A phenylalanine sits in a loop of our target, the Min27-like integrase DNA-binding domain-containing protein from Burkholderiales, with a glutamate on one side and an asparagine on the other. Around it lies a surface of mixed greasy and charged side chains. Every structure and verdict here is computed, and none has been measured.

The target: MASQLEGVRPASESSIEIEFYFHGRLCHERIRLKPSAANLQRASDLRKKILQAIDNGEFNYALAFPQSRNAVSFPK

The starting design, an 87-residue minibinder: NELEFEEEDEELEEKYKYFKKILEAYKRIKKKLKKGEISDSNRDIIYEIAMIILDELRDEFKEVEDDPEFRKLFKELAEVILEILSQ

In silico complex, binder last:
């Protein structure tokens, strides 16, 4: 099977964007990481952890992304 | 010319400002957290994001890694993150 870097992509020379569904909405969060192959894999692994927490009903958006404006849309 | 030094100082101050805002956000989280409140899955997420932030902080300030202001910021950020992770 092909490698799955699903939902992560370079956003700039110094950032990676992660996207994931939460409460039926597609969320985009930028992480300040240079988009090397290693860092894209790191972002992909982070995304998988987020998806697992969502599946468990445990994901706390504000804890993960304390500066994100999306955090106010998902108080819990 | 002295303008180059002023531009570098402004760029460095913007970097400090960015990371100090992150520190303040984590301090707010720490204030609201109760012991045992963080699930294992959220702890893993917080840990990974925190390591990314600390790596970025070191990279952005590598030219001034002996600066007392940088060392203080890194120490404070690492400490608040460890306190959050221990909840």
């Amino acid at each position: 099977m092909a490698s799955q870097l699903e939902g992560v992509r370079p956003a700039s020379e110094s950032s990676i964007e992660i996207e994931f569904y939460f409460h039926g909405r597609l969320c985009h969060e930028r992480i300040r990481l240079k988009p090397s192959a290693a860092n894209l894999q790191r972002a992909s692994d982070l995304r998988k952890k987020i998806l697992q927490a969502i599946d468990n009903g445990e994901f706390n958006y504000a804890l993960a992304f304390p500066q994100s404006r999306n955090a106010v849309s998902f108080p819990k | 010319n002295e303008l180059e030094f002023e531009e570098e100082d402004e760029e460095l101050e913007e970097k400090y400002k960015y990371f100090k805002k992150i520190l303040e956000a984590y301090k707010r989280i720490k204030k609201k957290l109760k012991k045992g409140e963080i699930s294992d899955s959220n702890r893993d997420i917080i840990y990974e994001i925190a390591m990314i932030i600390l790596d970025e902080l070191r990279d952005e300030f590598k030219e001034v890694e002996d600066d007392p202001e940088f060392r203080k910021l890194f120490k404070e950020l690492a400490e608040v993150i460890l306190e959050i992770l221990s909840q």

That phenylalanine is target Phe59. Each candidate makes substitutions in the parent, the best binder so far.

Problem: What does Y18D do in the binder's first helix?

Solution: The predicted effect is neutral. Tyr18 rests against target Arg32, while the shorter aspartate hardly reaches it, so this contact seems dispensable.

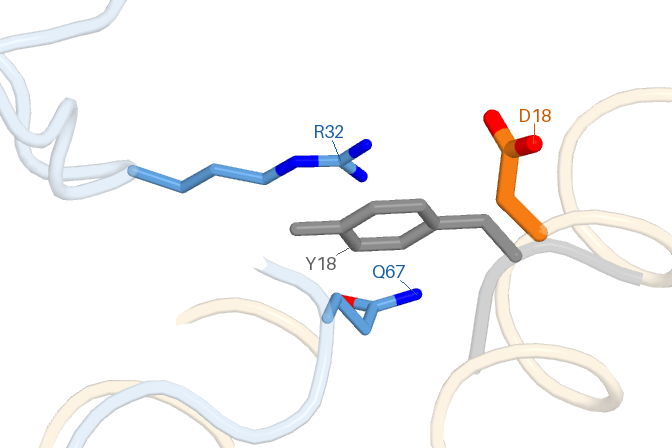
Y18D near target Arg32 and Gln67, with the old side chain gray, the new one orange and target residues blue. Here and below, any dashes link polar atoms that lie close in one sampled model; only those that persist from model to model count as bonds in the text.

Problem: How does S41G+I45N fare in the second helix?

Solution: It is far less likely to bind, by the model. In the parent, Ser41 hydrogen-bonds to target Glu58, and Ile45 nestles among target Lys49, Ile50, Phe59 and Ala64. The candidate has no reliable placement. A polar side chain in that greasy patch could be responsible, as could a helix-loosening glycine.

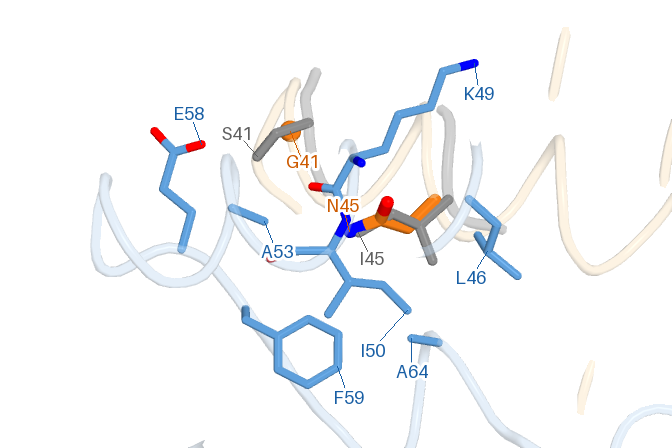
S41G+I45N with target Ile50, Glu58, Phe59 and Ala64.

Problem: What about Y26V+I52E, one substitution in each of those helices?

Solution: The pair is predicted to destabilize the complex severely. Tyr26 lies against target Pro66, and Ile52 against target Ile31, Leu33 and Arg42. Afterward, the model cannot dock the binder confidently. Charge among nonpolar neighbors is a plausible cause, though the lost ring may matter too.

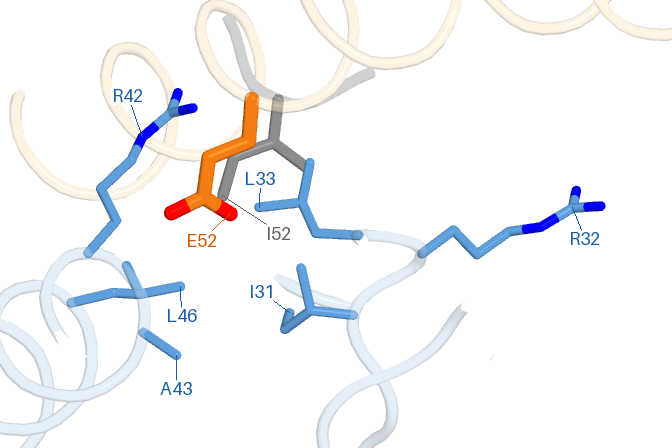
I52E with target Ile31, Leu33 and Arg42.

Problem: Where does I29F+D44M leave the design?

Solution: The predicted effect is negative. Phe29 keeps target Leu63 but gives up Pro66. Met44 gains target Lys49, while binder Glu48 loses target Leu46 and binder Ile52 loses target Arg42. The added bulk may shift the helices.

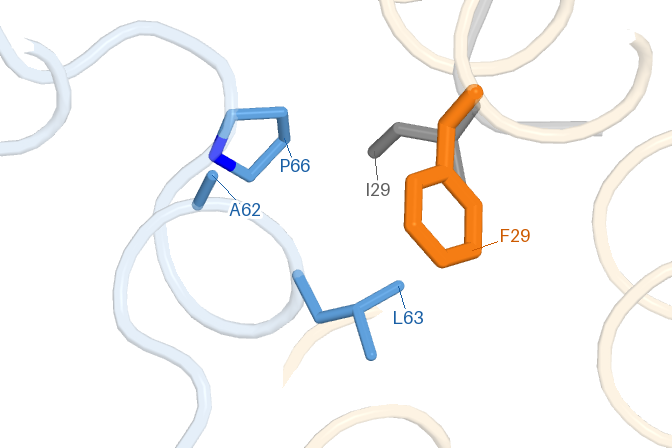
I29F with target Leu63 and Pro66.

Problem: How does the model judge I22H+I49E?

Solution: Predicted binding is about the same. Position 22 loses only a glancing touch on target Gln67. More surprisingly, Glu49 gives up Ile49's close fit against target Leu46, Ala64 and Phe65. New contacts, from binder Lys21 to target Gln67 and binder Ile38 to target Leu63, may compensate.

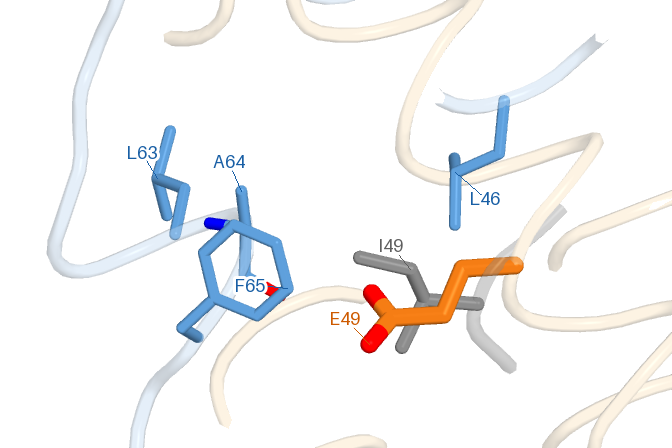
I49E with target Leu46, Ala64 and Phe65.

Problem: What happens with Y18E?

Solution: The model sees little difference. Glutamate leaves target Arg32 and just brushes target Gln67, again suggesting that the tyrosine contributes little.

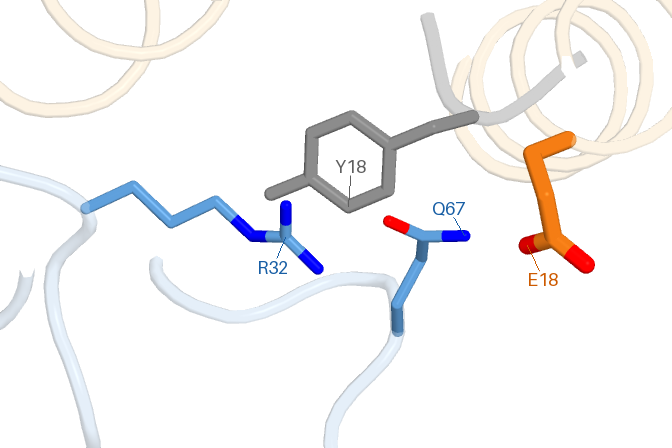
Y18E with target Arg32 and Gln67.

Problem: What does N42Q+D55I do in the second helix?

Solution: Predicted stability holds level. Binder Asn42 hydrogen-bonds to the backbone of target Glu58 and Asn60, whereas glutamine keeps only the Glu58 bond. Ile55 forfeits the salt bridge to target Arg42, perhaps offset by a new one between binder Asp44 and target Lys49.

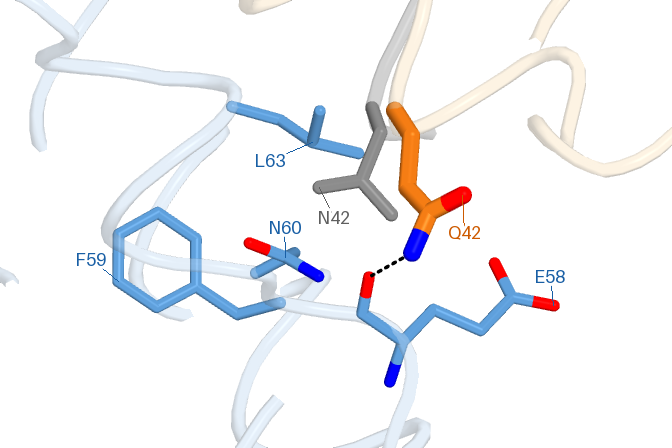
N42Q with target Glu58, Phe59 and Asn60.

Problem: How does K21Q+D44N compare?

Solution: It is about as likely to bind, by the model. Position 21 skims target Gln67 either way, and Asn44 loses a faint contact with target Lys49. Both appear peripheral.

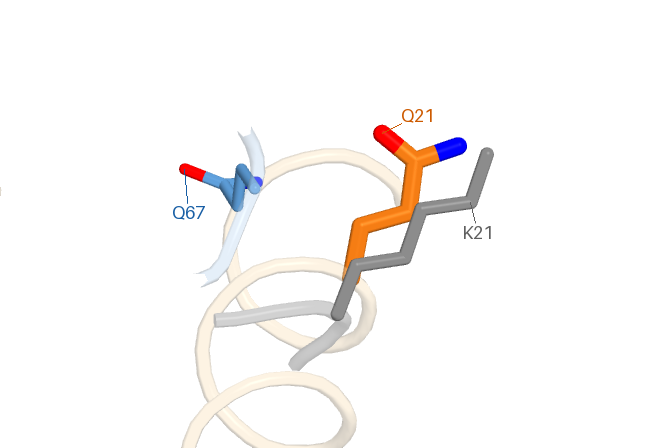
K21Q with target Gln67.

Problem: What follows from D55N alone?

Solution: The prediction scarcely moves. The uncharged amide loses the salt bridge to target Arg42, and contacts rearrange around target Leu63, Pro66 and Gln67. This parent apparently can spare the bridge.

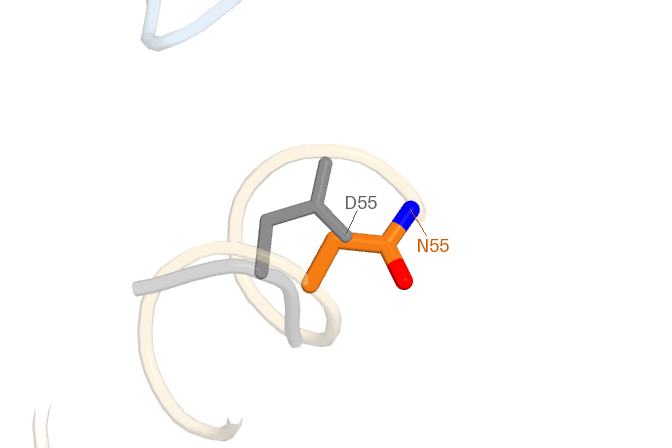
D55N, with the old binder laid onto the new pose and no target residue near enough to draw.

Problem: What is the effect of N42M+D44K in the second helix?

Solution: It is predicted to stabilize the complex, and it becomes the parent. Met42 trades asparagine's backbone hydrogen bonds for a broad fit across target Glu58, Phe59, Asn60, Leu63 and Ala64. Binder Lys32 and Ile38 also reach target Leu63. Lys44 has no lasting contact, so added nonpolar coverage is a likely explanation, but the pair is never separated.

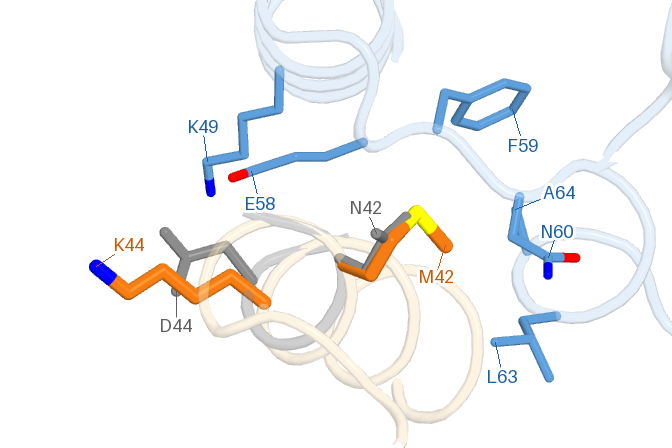
N42M+D44K with target Lys49, Phe59, Leu63 and Ala64.

Problem: How does the parent respond to K21S+E48A?

Solution: The predicted effect is negligible. Ser21 gains hydrogen bonding to target Gln67, while Ala48 loses glutamate's salt bridge to target Lys49 and most of its contact with target Leu46. These may cancel, or both may be minor.

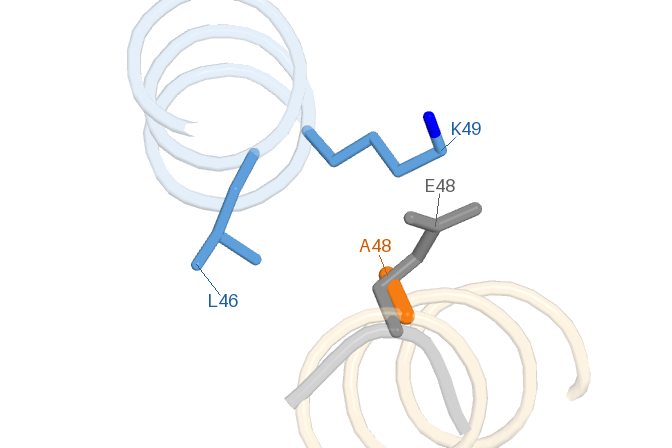
E48A with target Leu46 and Lys49.

Problem: What does I46A do, partway along the second helix?

Solution: The candidate is less likely to bind, by the model. Binder Ile46 presses against target Leu63, which alanine can only graze, and binder Lys32 loses that leucine too. The smaller side chain probably leaves a gap.

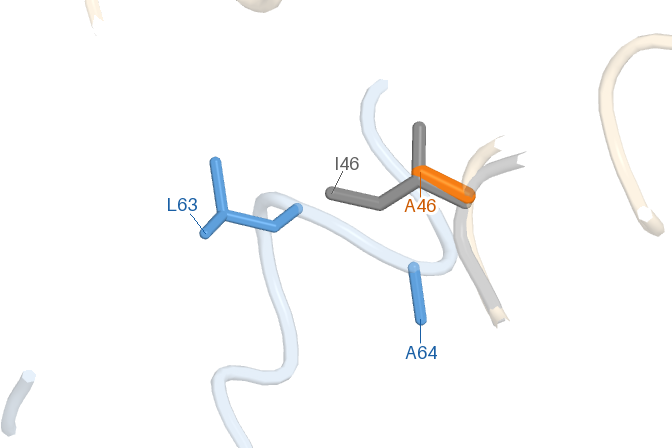
I46A with target Leu63 and Ala64.

Problem: How does A25G+I29V play out in the first helix?

Solution: Predicted binding stays roughly level. Gly25 largely lets go of target Pro66, and Val29 moves from target Leu63 onto that proline. Binder Leu33 picks up target Leu63 as other contacts there lapse, so this edge seems adaptable.

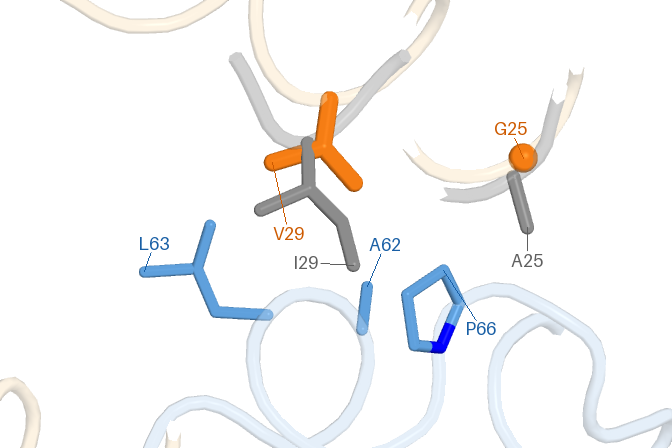
A25G+I29V with target Leu63 and Pro66, the old binder laid onto the new pose.

Problem: And what of I46Y?

Solution: The predicted effect is strongly negative. Tyrosine still meets target Leu63, and binder Met42 loses target Ala64, too little change to explain such a drop. Taken with I46A, it suggests a space sized for isoleucine.

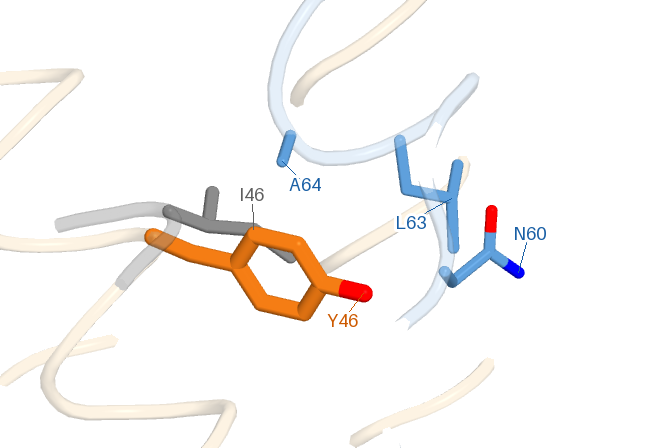
I46Y with target Asn60, Leu63 and Ala64.

Problem: What comes of E48R in the second helix?

Solution: It is predicted to destabilize the complex. The salt bridge to target Lys49 gives way to two positive charges side by side. Since alanine is tolerated here alongside K21S, repulsion probably matters more than the missing bridge.

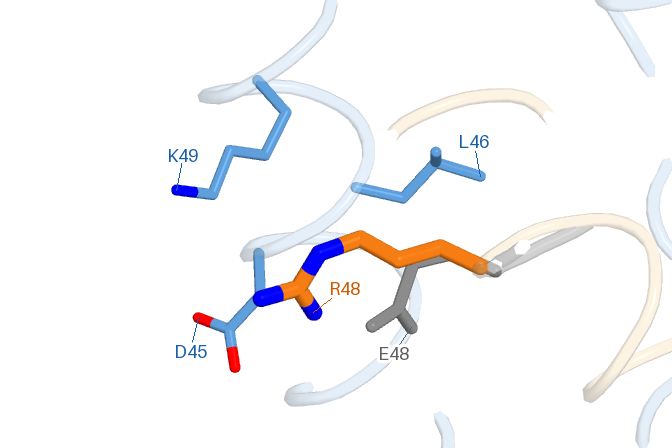
E48R with target Asp45, Leu46 and Lys49.

Problem: How does I38V+I45Y fare, in a loop and the second helix?

Solution: The model rates it about even. Val38 loses target Leu63. Tyr45 leaves target Lys49 and Ile50 for Ala53, Phe59 and Ala64, and hydrogen-bonds to the backbone of Glu58 and Asn60. Binder Met42 meanwhile loses target Phe59 and Asn60, so the ring seems to take over ground already covered.

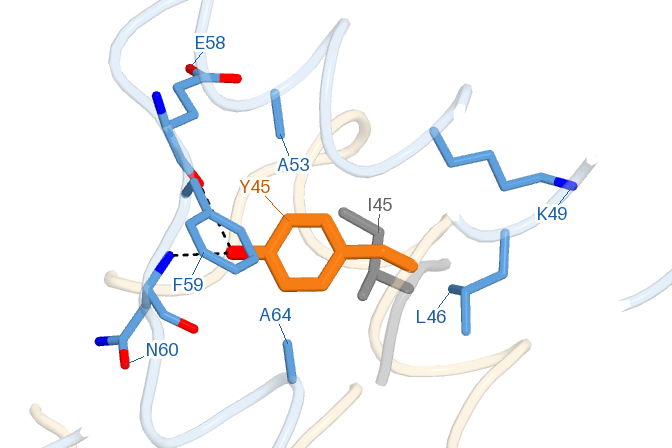
I45Y with target Ala53, Glu58, Phe59 and Asn60.

Problem: What does K21E+I49M bring?

Solution: The predicted effect is positive, and both substitutions carry forward. Glu21 has no stable target contact. Met49 keeps target Phe65 and exchanges Leu46 and Ala64 for Ile31, while binder Tyr26 gains target Pro66 and binder Ile45 gains target Ala64. Methionine's flexible reach may seat the helix better, though the charge reversal could contribute.

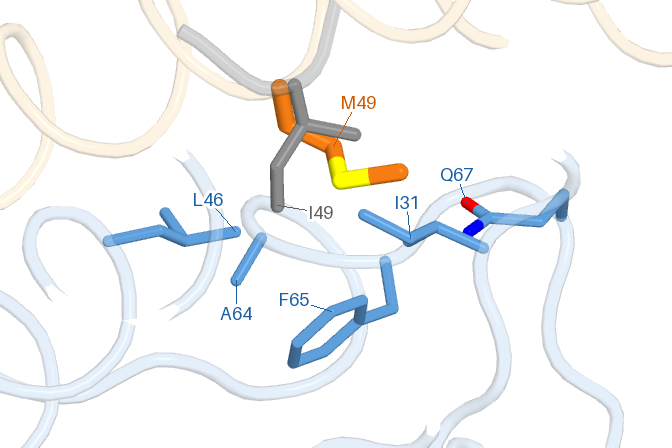
I49M with target Ile31, Leu46, Ala64 and Phe65.

Problem: What does I52L do in the second helix?

Solution: The candidate is more likely to bind, by the model, and is the new parent. Leu52 keeps target Ile31 and swaps Leu33 for Arg42, while binder Asp55 takes up target Leu33. Leucine branches farther from the backbone, which may suit both this surface and the helix.

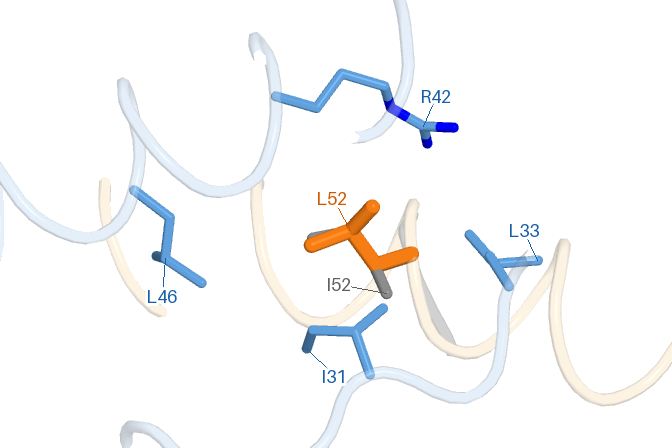
I52L with target Ile31, Leu33 and Arg42.

Problem: How does I22T+D55H turn out?

Solution: The pair is predicted to destabilize the complex. Thr22 adds a hydrogen bond to target Gln67, but His55 loses the salt bridge to target Arg42. Binder Glu56 also trades its backbone hydrogen bond with target Arg32 for a salt bridge. An earlier parent tolerates losing the Asp55 bridge, so the contacts leave the cause unsettled.

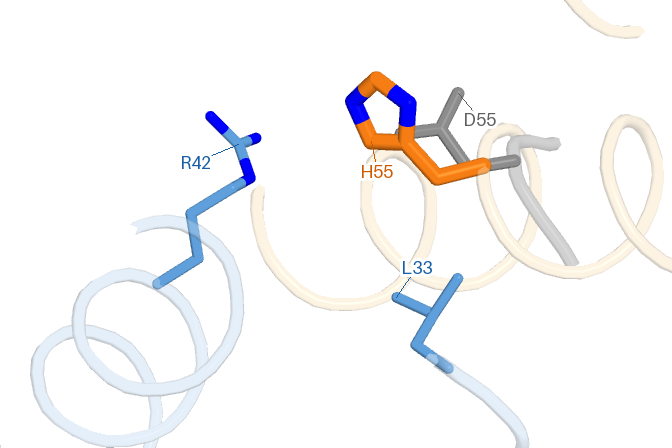
D55H with target Leu33 and Arg42.

The best design overall is therefore K21E+N42M+D44K+I49M+I52L. It has a confidently modelled interface and is predicted to be far more likely to bind than the start.

Its sequence: NELEFEEEDEELEEKYKYFKEILEAYKRIKKKLKKGEISDSMRKIIYEMAMLILDELRDEFKEVEDDPEFRKLFKELAEVILEILSQ

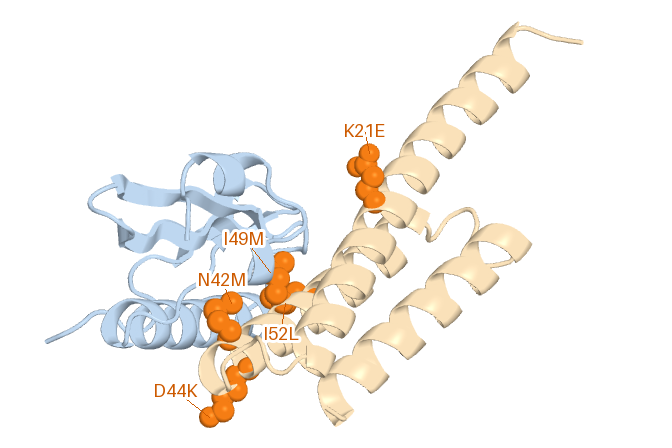
The final complex, with the target pale blue, the binder pale orange and side chains that differ from the start as orange spheres.

The predictions favor a nonpolar stripe along the binder's second helix. That means Met42 across the target surface around Phe59, a large hydrophobic or aromatic residue beside it at 45, and Ile46 against target Leu63. Farther along, they favor Met49 reaching target Ile31 and Phe65, and Leu52 against target Ile31 and Arg42. Only the leucine's gain is isolated, since each methionine arrives with a partner.

Around that stripe, the best design keeps binder Ser39 and Ser41 hydrogen-bonded to target Glu58, Tyr26 on target Pro66, and Asp55 paired with target Arg42. Binder positions 18 and 21 look permissive. The model disfavors a much smaller or larger side chain at 46 and a positive charge at 48, beside target Lys49. Asparagine at 45 and glutamate at 52 are also best avoided, though that evidence comes only from paired substitutions.